Substitutions in a minibinder against the ParE toxin

The target is the ParE toxin of the type II toxin-antitoxin system parDE.

Target sequence: MSKPKGATYVVHFDAKVEKAYDQLKKGRSEERQLLKYLERAVDDLKLDPYSGTQIPQNLFPNYYMKRFSGPENLWKYDLPNGWRLIYMIAADEVRILAVLLEWMDHKNYEKRFGYKVR

Starting binder sequence: SRAEQRRFRFLLAMFRGLGEADEEGRPATPEEDVRAIAGQLSPEDARAFEKFYRAQRPDWSGASFEEKLELLSSQLRSEEFEAFLERQ

All structures and binding outcomes here are computed predictions, with no experiment behind them.

Round 1 introduces E23R in binder helix 1 and R35E in helix 2, and predicted binding is stronger than for the starting design. Neither position holds a steady target contact before or after. Elsewhere, binder D22 gains a salt bridge with target R95, and binder F15 meets target A91 while losing its backbone hydrogen bond to R95. The benefit may be indirect and cannot be assigned to either charge reversal. Both are carried forward.

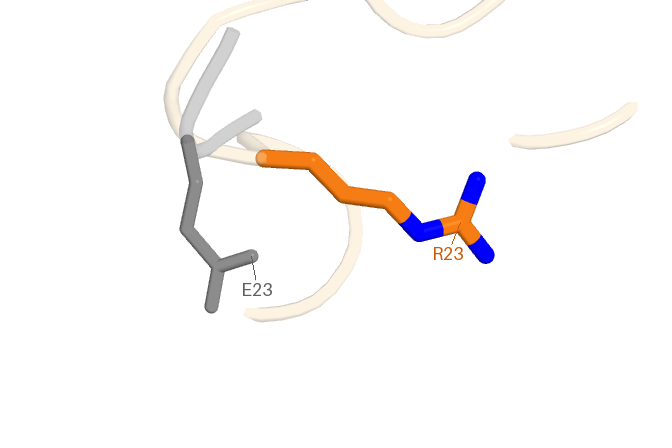
E23R, with the old binder laid onto the new pose; close-ups show the old side chain in gray, the new one in orange and target residues in blue, though none is near enough here. In every panel, a dashed line is a polar contact in that particular model; the text follows the consensus of the predictions, so the two can differ.

In round 2, the binder carrying Q75A is predicted to be greatly improved over the running best. Neither side chain at this helix 4 position contacts the target steadily. The gains appear in helix 1, where binder E4 packs against target F13, and binder Q5 meets target F68 and hydrogen-bonds to the backbone of target K66. Alanine favors helices and may help the binder settle, but the contacts offer no direct explanation. Q75A is kept.

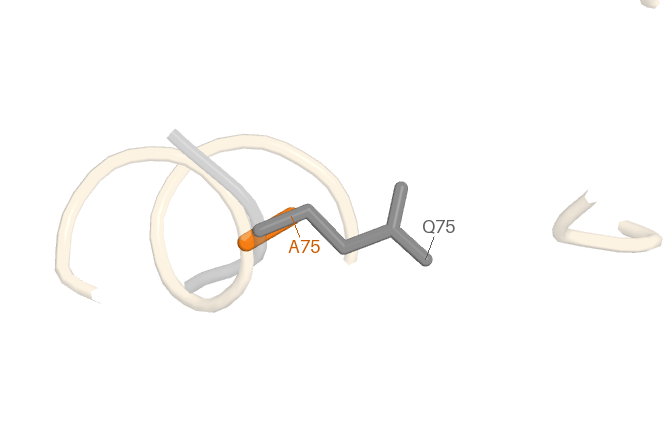
Q75A, with no target residue close enough to draw.

Round 3 tests R77L, which is predicted to bind far worse than the running best. From helix 4, the arginine lies against target H12, D14, A15 and E18 and forms a salt bridge with E18. Leucine retains only the D14 contact, and binder E4 and Q5 also lose interactions. A shorter, nonpolar side chain appears poorly suited to this acidic patch, so R77 stays.

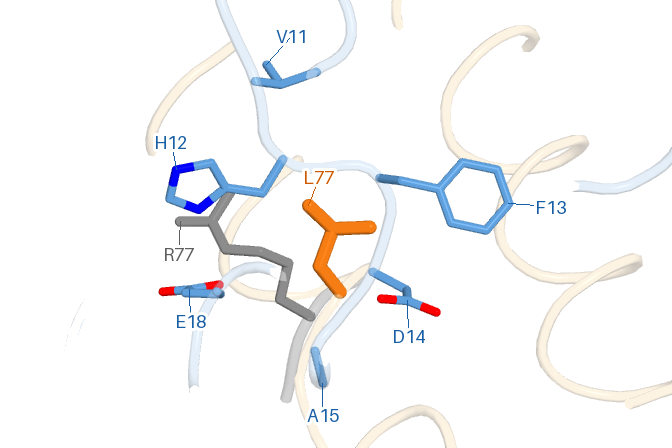
R77L beside target H12, D14, A15 and E18.

Round 4 sets E4Q against the running best, and predicted binding is much weaker. The helix 1 glutamate packs against target F13 and R67 and forms a salt bridge with R67, whereas glutamine only grazes target K66, R67 and S69. Binder R7 and L11 also lose contact with F13. As the two side chains are similar in size, the negative charge probably matters, despite its proximity to target D14. The substitution is dropped.

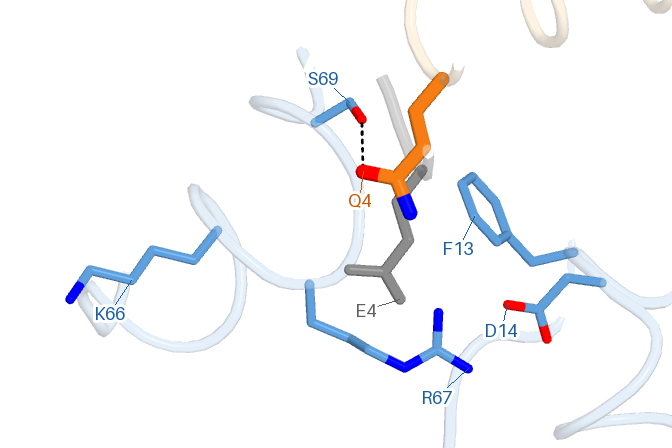
E4Q with target F13, D14, K66, R67 and S69.

Carrying D22E in round 5, the binder is essentially unchanged in predicted binding relative to the running best. Either acid at this helix 1 position forms a salt bridge with target R95, although only aspartate also packs against it. The charge pair seems to tolerate the extra length. D22 is retained.

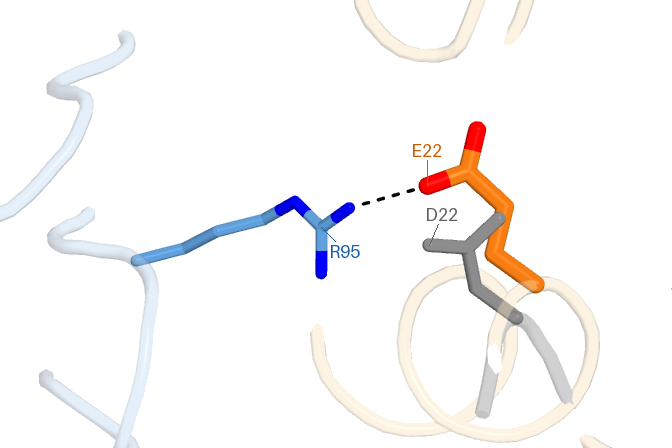
D22E next to target R95.

In round 6, R77N is modelled to bind far worse than the running best. Asparagine still touches target D14 and A15, and it hydrogen-bonds to target E18 and the H12 backbone. The salt bridge with E18 is gone, however, and binder E4 stops packing against target F13 and R67. Neutral hydrogen bonds apparently cannot replace the reach and charge of arginine, which remains in place.

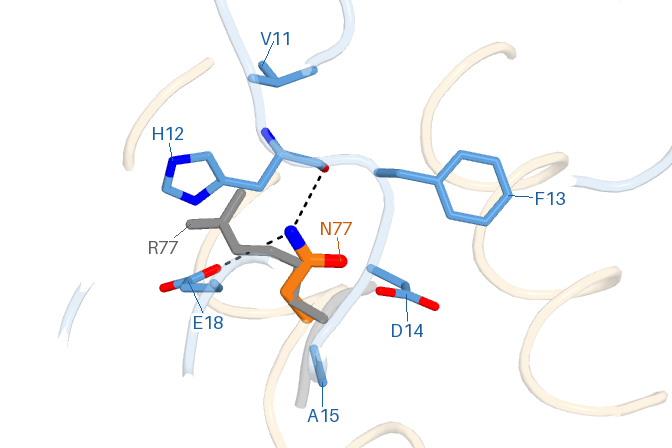
R77N among target H12, D14, A15 and E18.

Round 7 combines R7E in helix 1 with F65M in helix 4, and computed binding is weaker than for the running best. Binder position 7 keeps its contact with target D14 and gains a hydrogen bond to the A15 backbone, but loses target F13. Methionine at position 65 keeps target Y9 and loses R95. Either an acid beside D14 or the missing aromatic ring could be responsible, and neither substitution is adopted.

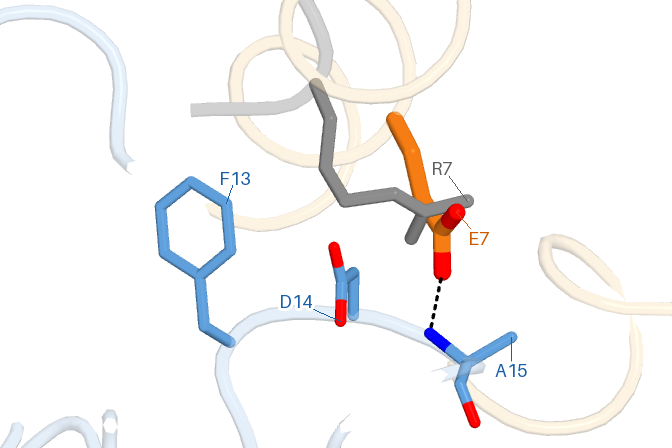
R7E with target F13, D14 and A15.

With F8M in round 8, the binder is improved in predicted binding over the running best. The helix 1 phenylalanine rests against target F13 and M88, and methionine keeps both while also reaching target F68. Its flexible side chain probably fits this hydrophobic surface better than a rigid ring does. F8M is carried forward.

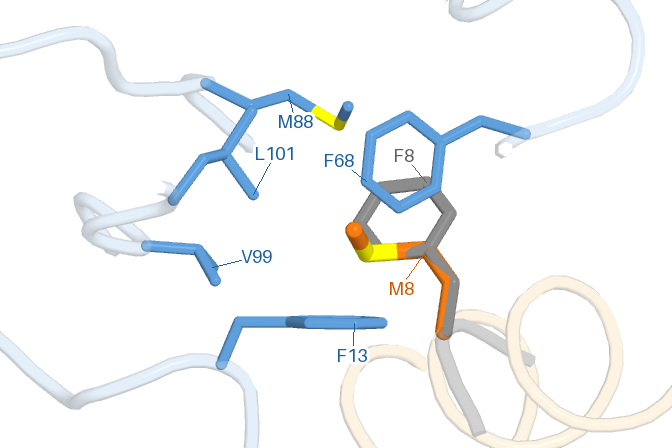
F8M amid target F13, F68, M88, V99 and L101.

Round 9 makes E80A, which is expected to bind about as well as the running best. Neither residue at this helix 5 position engages the target steadily, consistent with the charge being dispensable. The running best keeps E80.

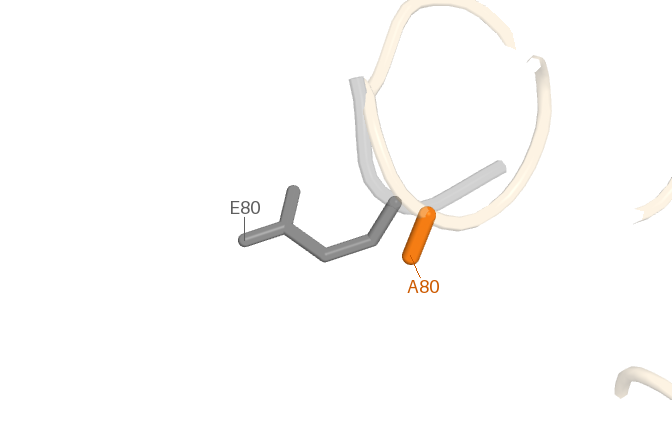
E80A, with no target residue within drawing range.

Round 10 brings E4D, R6L and E24R together in helix 1, and predicted binding is stronger than for the running best. Aspartate preserves the glutamate's packing against target F13 and R67 and its salt bridge with R67. Binder positions 6 and 24 have no steady contacts in either form. Elsewhere, binder R16 gains a salt bridge with target E72 and binder F15 reaches target D92, although binder R23 approaches the like-charged target R95 and binder L69 and S73 loosen from target V11. No single substitution can be credited, and all three are kept.

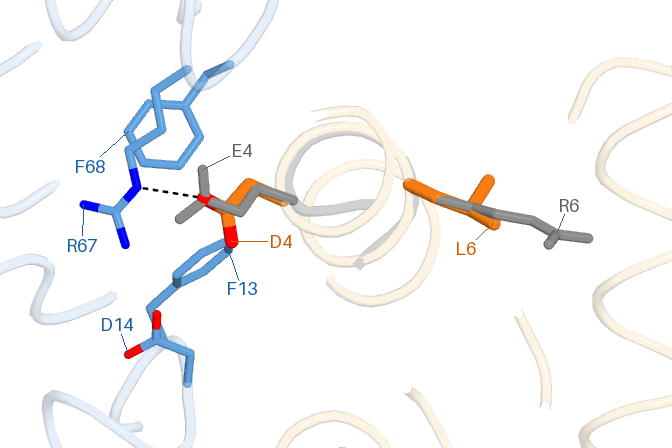
E4D and R6L, shown with target F13, D14, R67 and F68.

Carrying R77E in round 11, the binder is predicted to be severely impaired relative to the running best. The arginine at this stage lies along target H12, F13 and D14 and hydrogen-bonds to the H12 backbone. Glutamate makes only a hydrogen bond to the backbone of target A15. Repulsion from nearby acids may contribute, but the results with leucine and asparagine suggest that losing arginine is costly in itself. R77E is discarded.

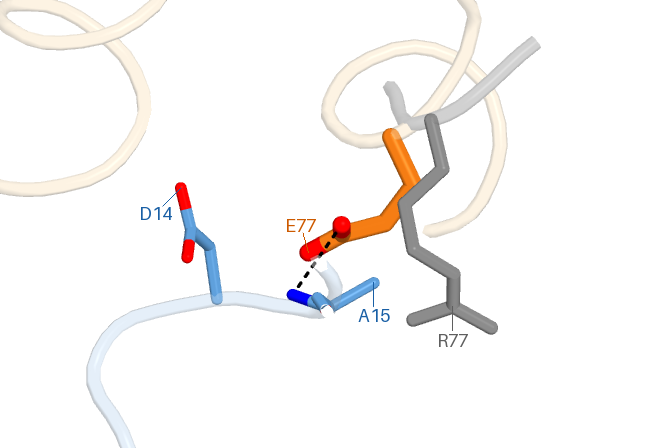
R77E near target D14 and A15, with the old binder laid onto the new pose.

In round 12, E86A is computed to bind about as well as the running best. This helix 5 position has no lasting target contact as either glutamate or alanine, and the substitution is not taken up.

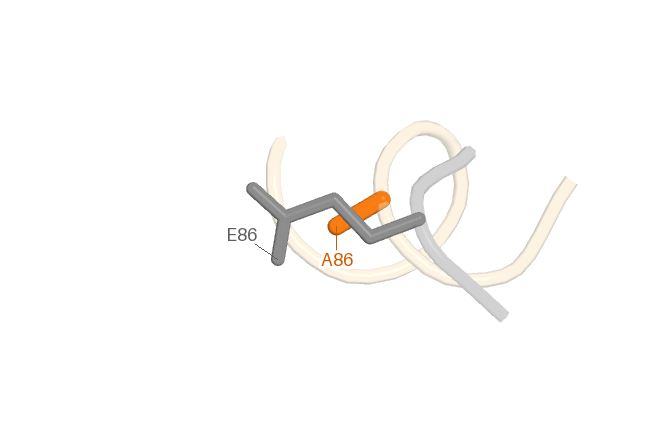
E86A, with no target residue near enough to show.

Round 13 compares F15Y with the running best, and predicted binding is weaker. The helix 1 phenylalanine sits against target A90, A91, D92, R95, I96 and L97. Tyrosine keeps most of this packing and hydrogen-bonds to the backbones of D92 and R95, but it no longer packs against D92, and binder L11 loses target V11. The new bonds may not repay the cost of accommodating a hydroxyl group and stripping away its water. F15 stays.

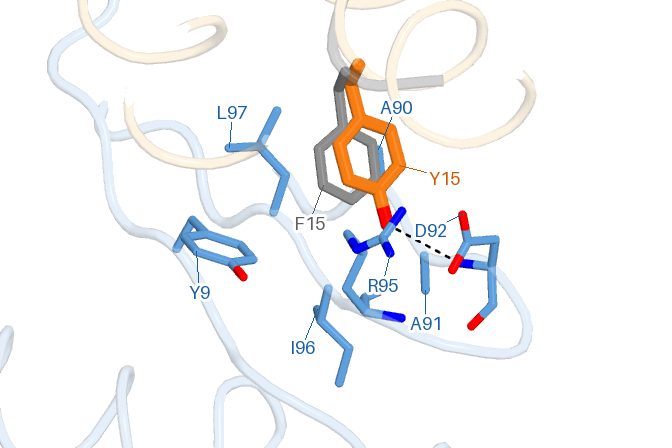
F15Y with target A90, A91, D92, R95, I96 and L97.

With Q5L in round 14, the binder's modelled binding is about unchanged from the running best. Leucine in helix 1 maintains the packing against target F68 and S69 but cannot make glutamine's hydrogen bond to the target K66 backbone. That bond may contribute little, or nonpolar contact may offset its loss. Q5 is retained.

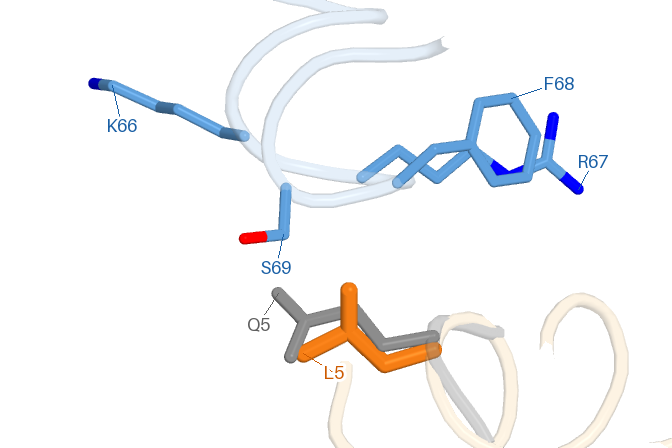
Q5L alongside target K66, R67, F68 and S69.

Round 15 tests S73A, which is predicted to bind about as well as the running best. Both small side chains at this helix 4 position only brush target V11, so the hydroxyl seems unimportant. Binder R77 gains contact with target E18 while binder F15 loses target D92. The serine is kept.

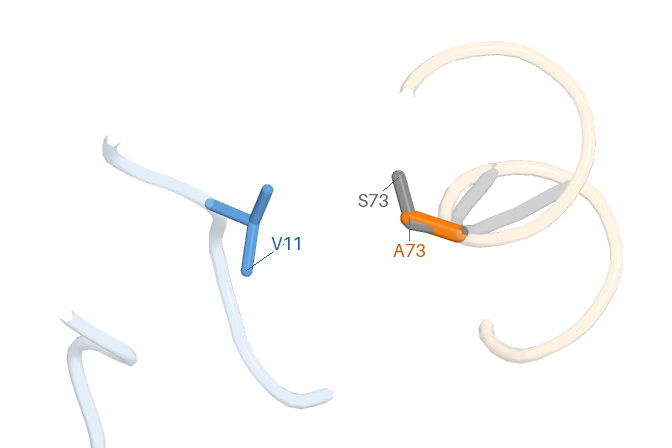
S73A near target V11.

Round 16 combines A3V and A21M in helix 1 with K51E in helix 3, and predicted binding is roughly equivalent to that of the running best. None of these positions contacts the target steadily before or after. Binder S1 gains a backbone hydrogen bond with target R67 and binder R77 meets target E18, without evident benefit. The substitutions are left out.

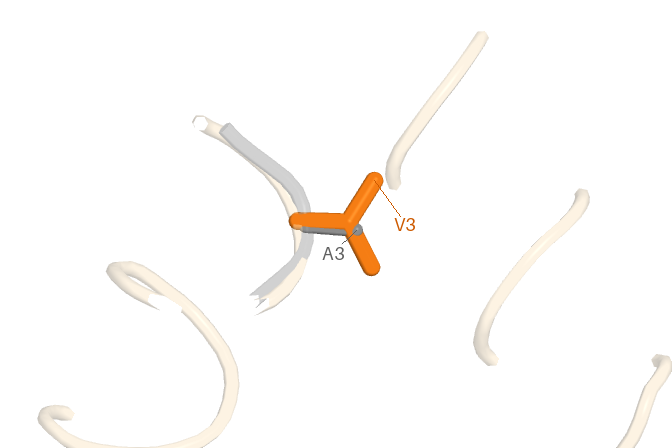
A3V, with no target residue close enough to appear.

The best design overall is that of round 10, which carries E4D, R6L, F8M, E23R, E24R, R35E and Q75A. It is predicted to bind far better than the starting design, and its interface is modelled with confidence.

Final binder sequence: SRADQLRMRFLLAMFRGLGEADRRGRPATPEEDVEAIAGQLSPEDARAFEKFYRAQRPDWSGASFEEKLELLSSALRSEEFEAFLERQ

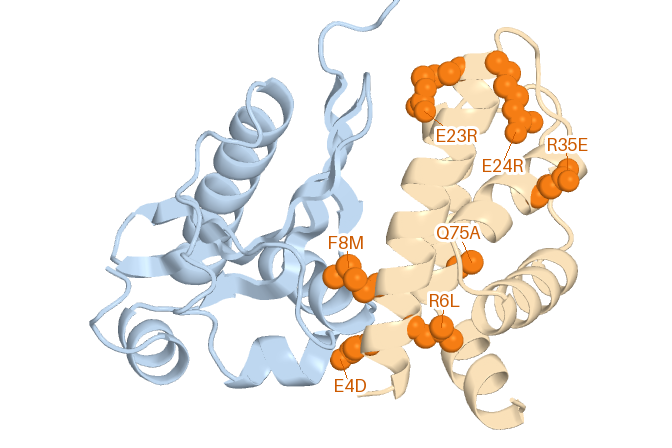
The final complex, with the target in pale blue, the binder in pale orange and side chains that differ from the start as orange spheres.

The predictions favor a binder that presents nonpolar side chains from helices 1 and 4. Flexible M8 suits target F13, F68 and M88, with binder L11 against target V11 and V99 and binder L12 against M88. Binder F15 supplies a plain aromatic ring to the target segment from A90 to L97, and binder F65, E66 and L69 gather at target Y9. Around this packing, the models favor arginine at binder position 77 along target H12 to D14, an acid at position 4 facing target R67, and either acid at position 22 facing target R95. Binder R16 and R23 add salt bridges with target E72 and D92, though neither is tested alone.

The predictions argue against replacing binder R77 with a nonpolar, neutral polar or acidic residue, neutralizing position 4, adding a hydroxyl to F15, or combining R7E with F65M. They tolerate leucine at position 5 and alanine at positions 73, 80 and 86, and they strongly favor alanine over glutamine at position 75, even though it makes no steady contact with the target.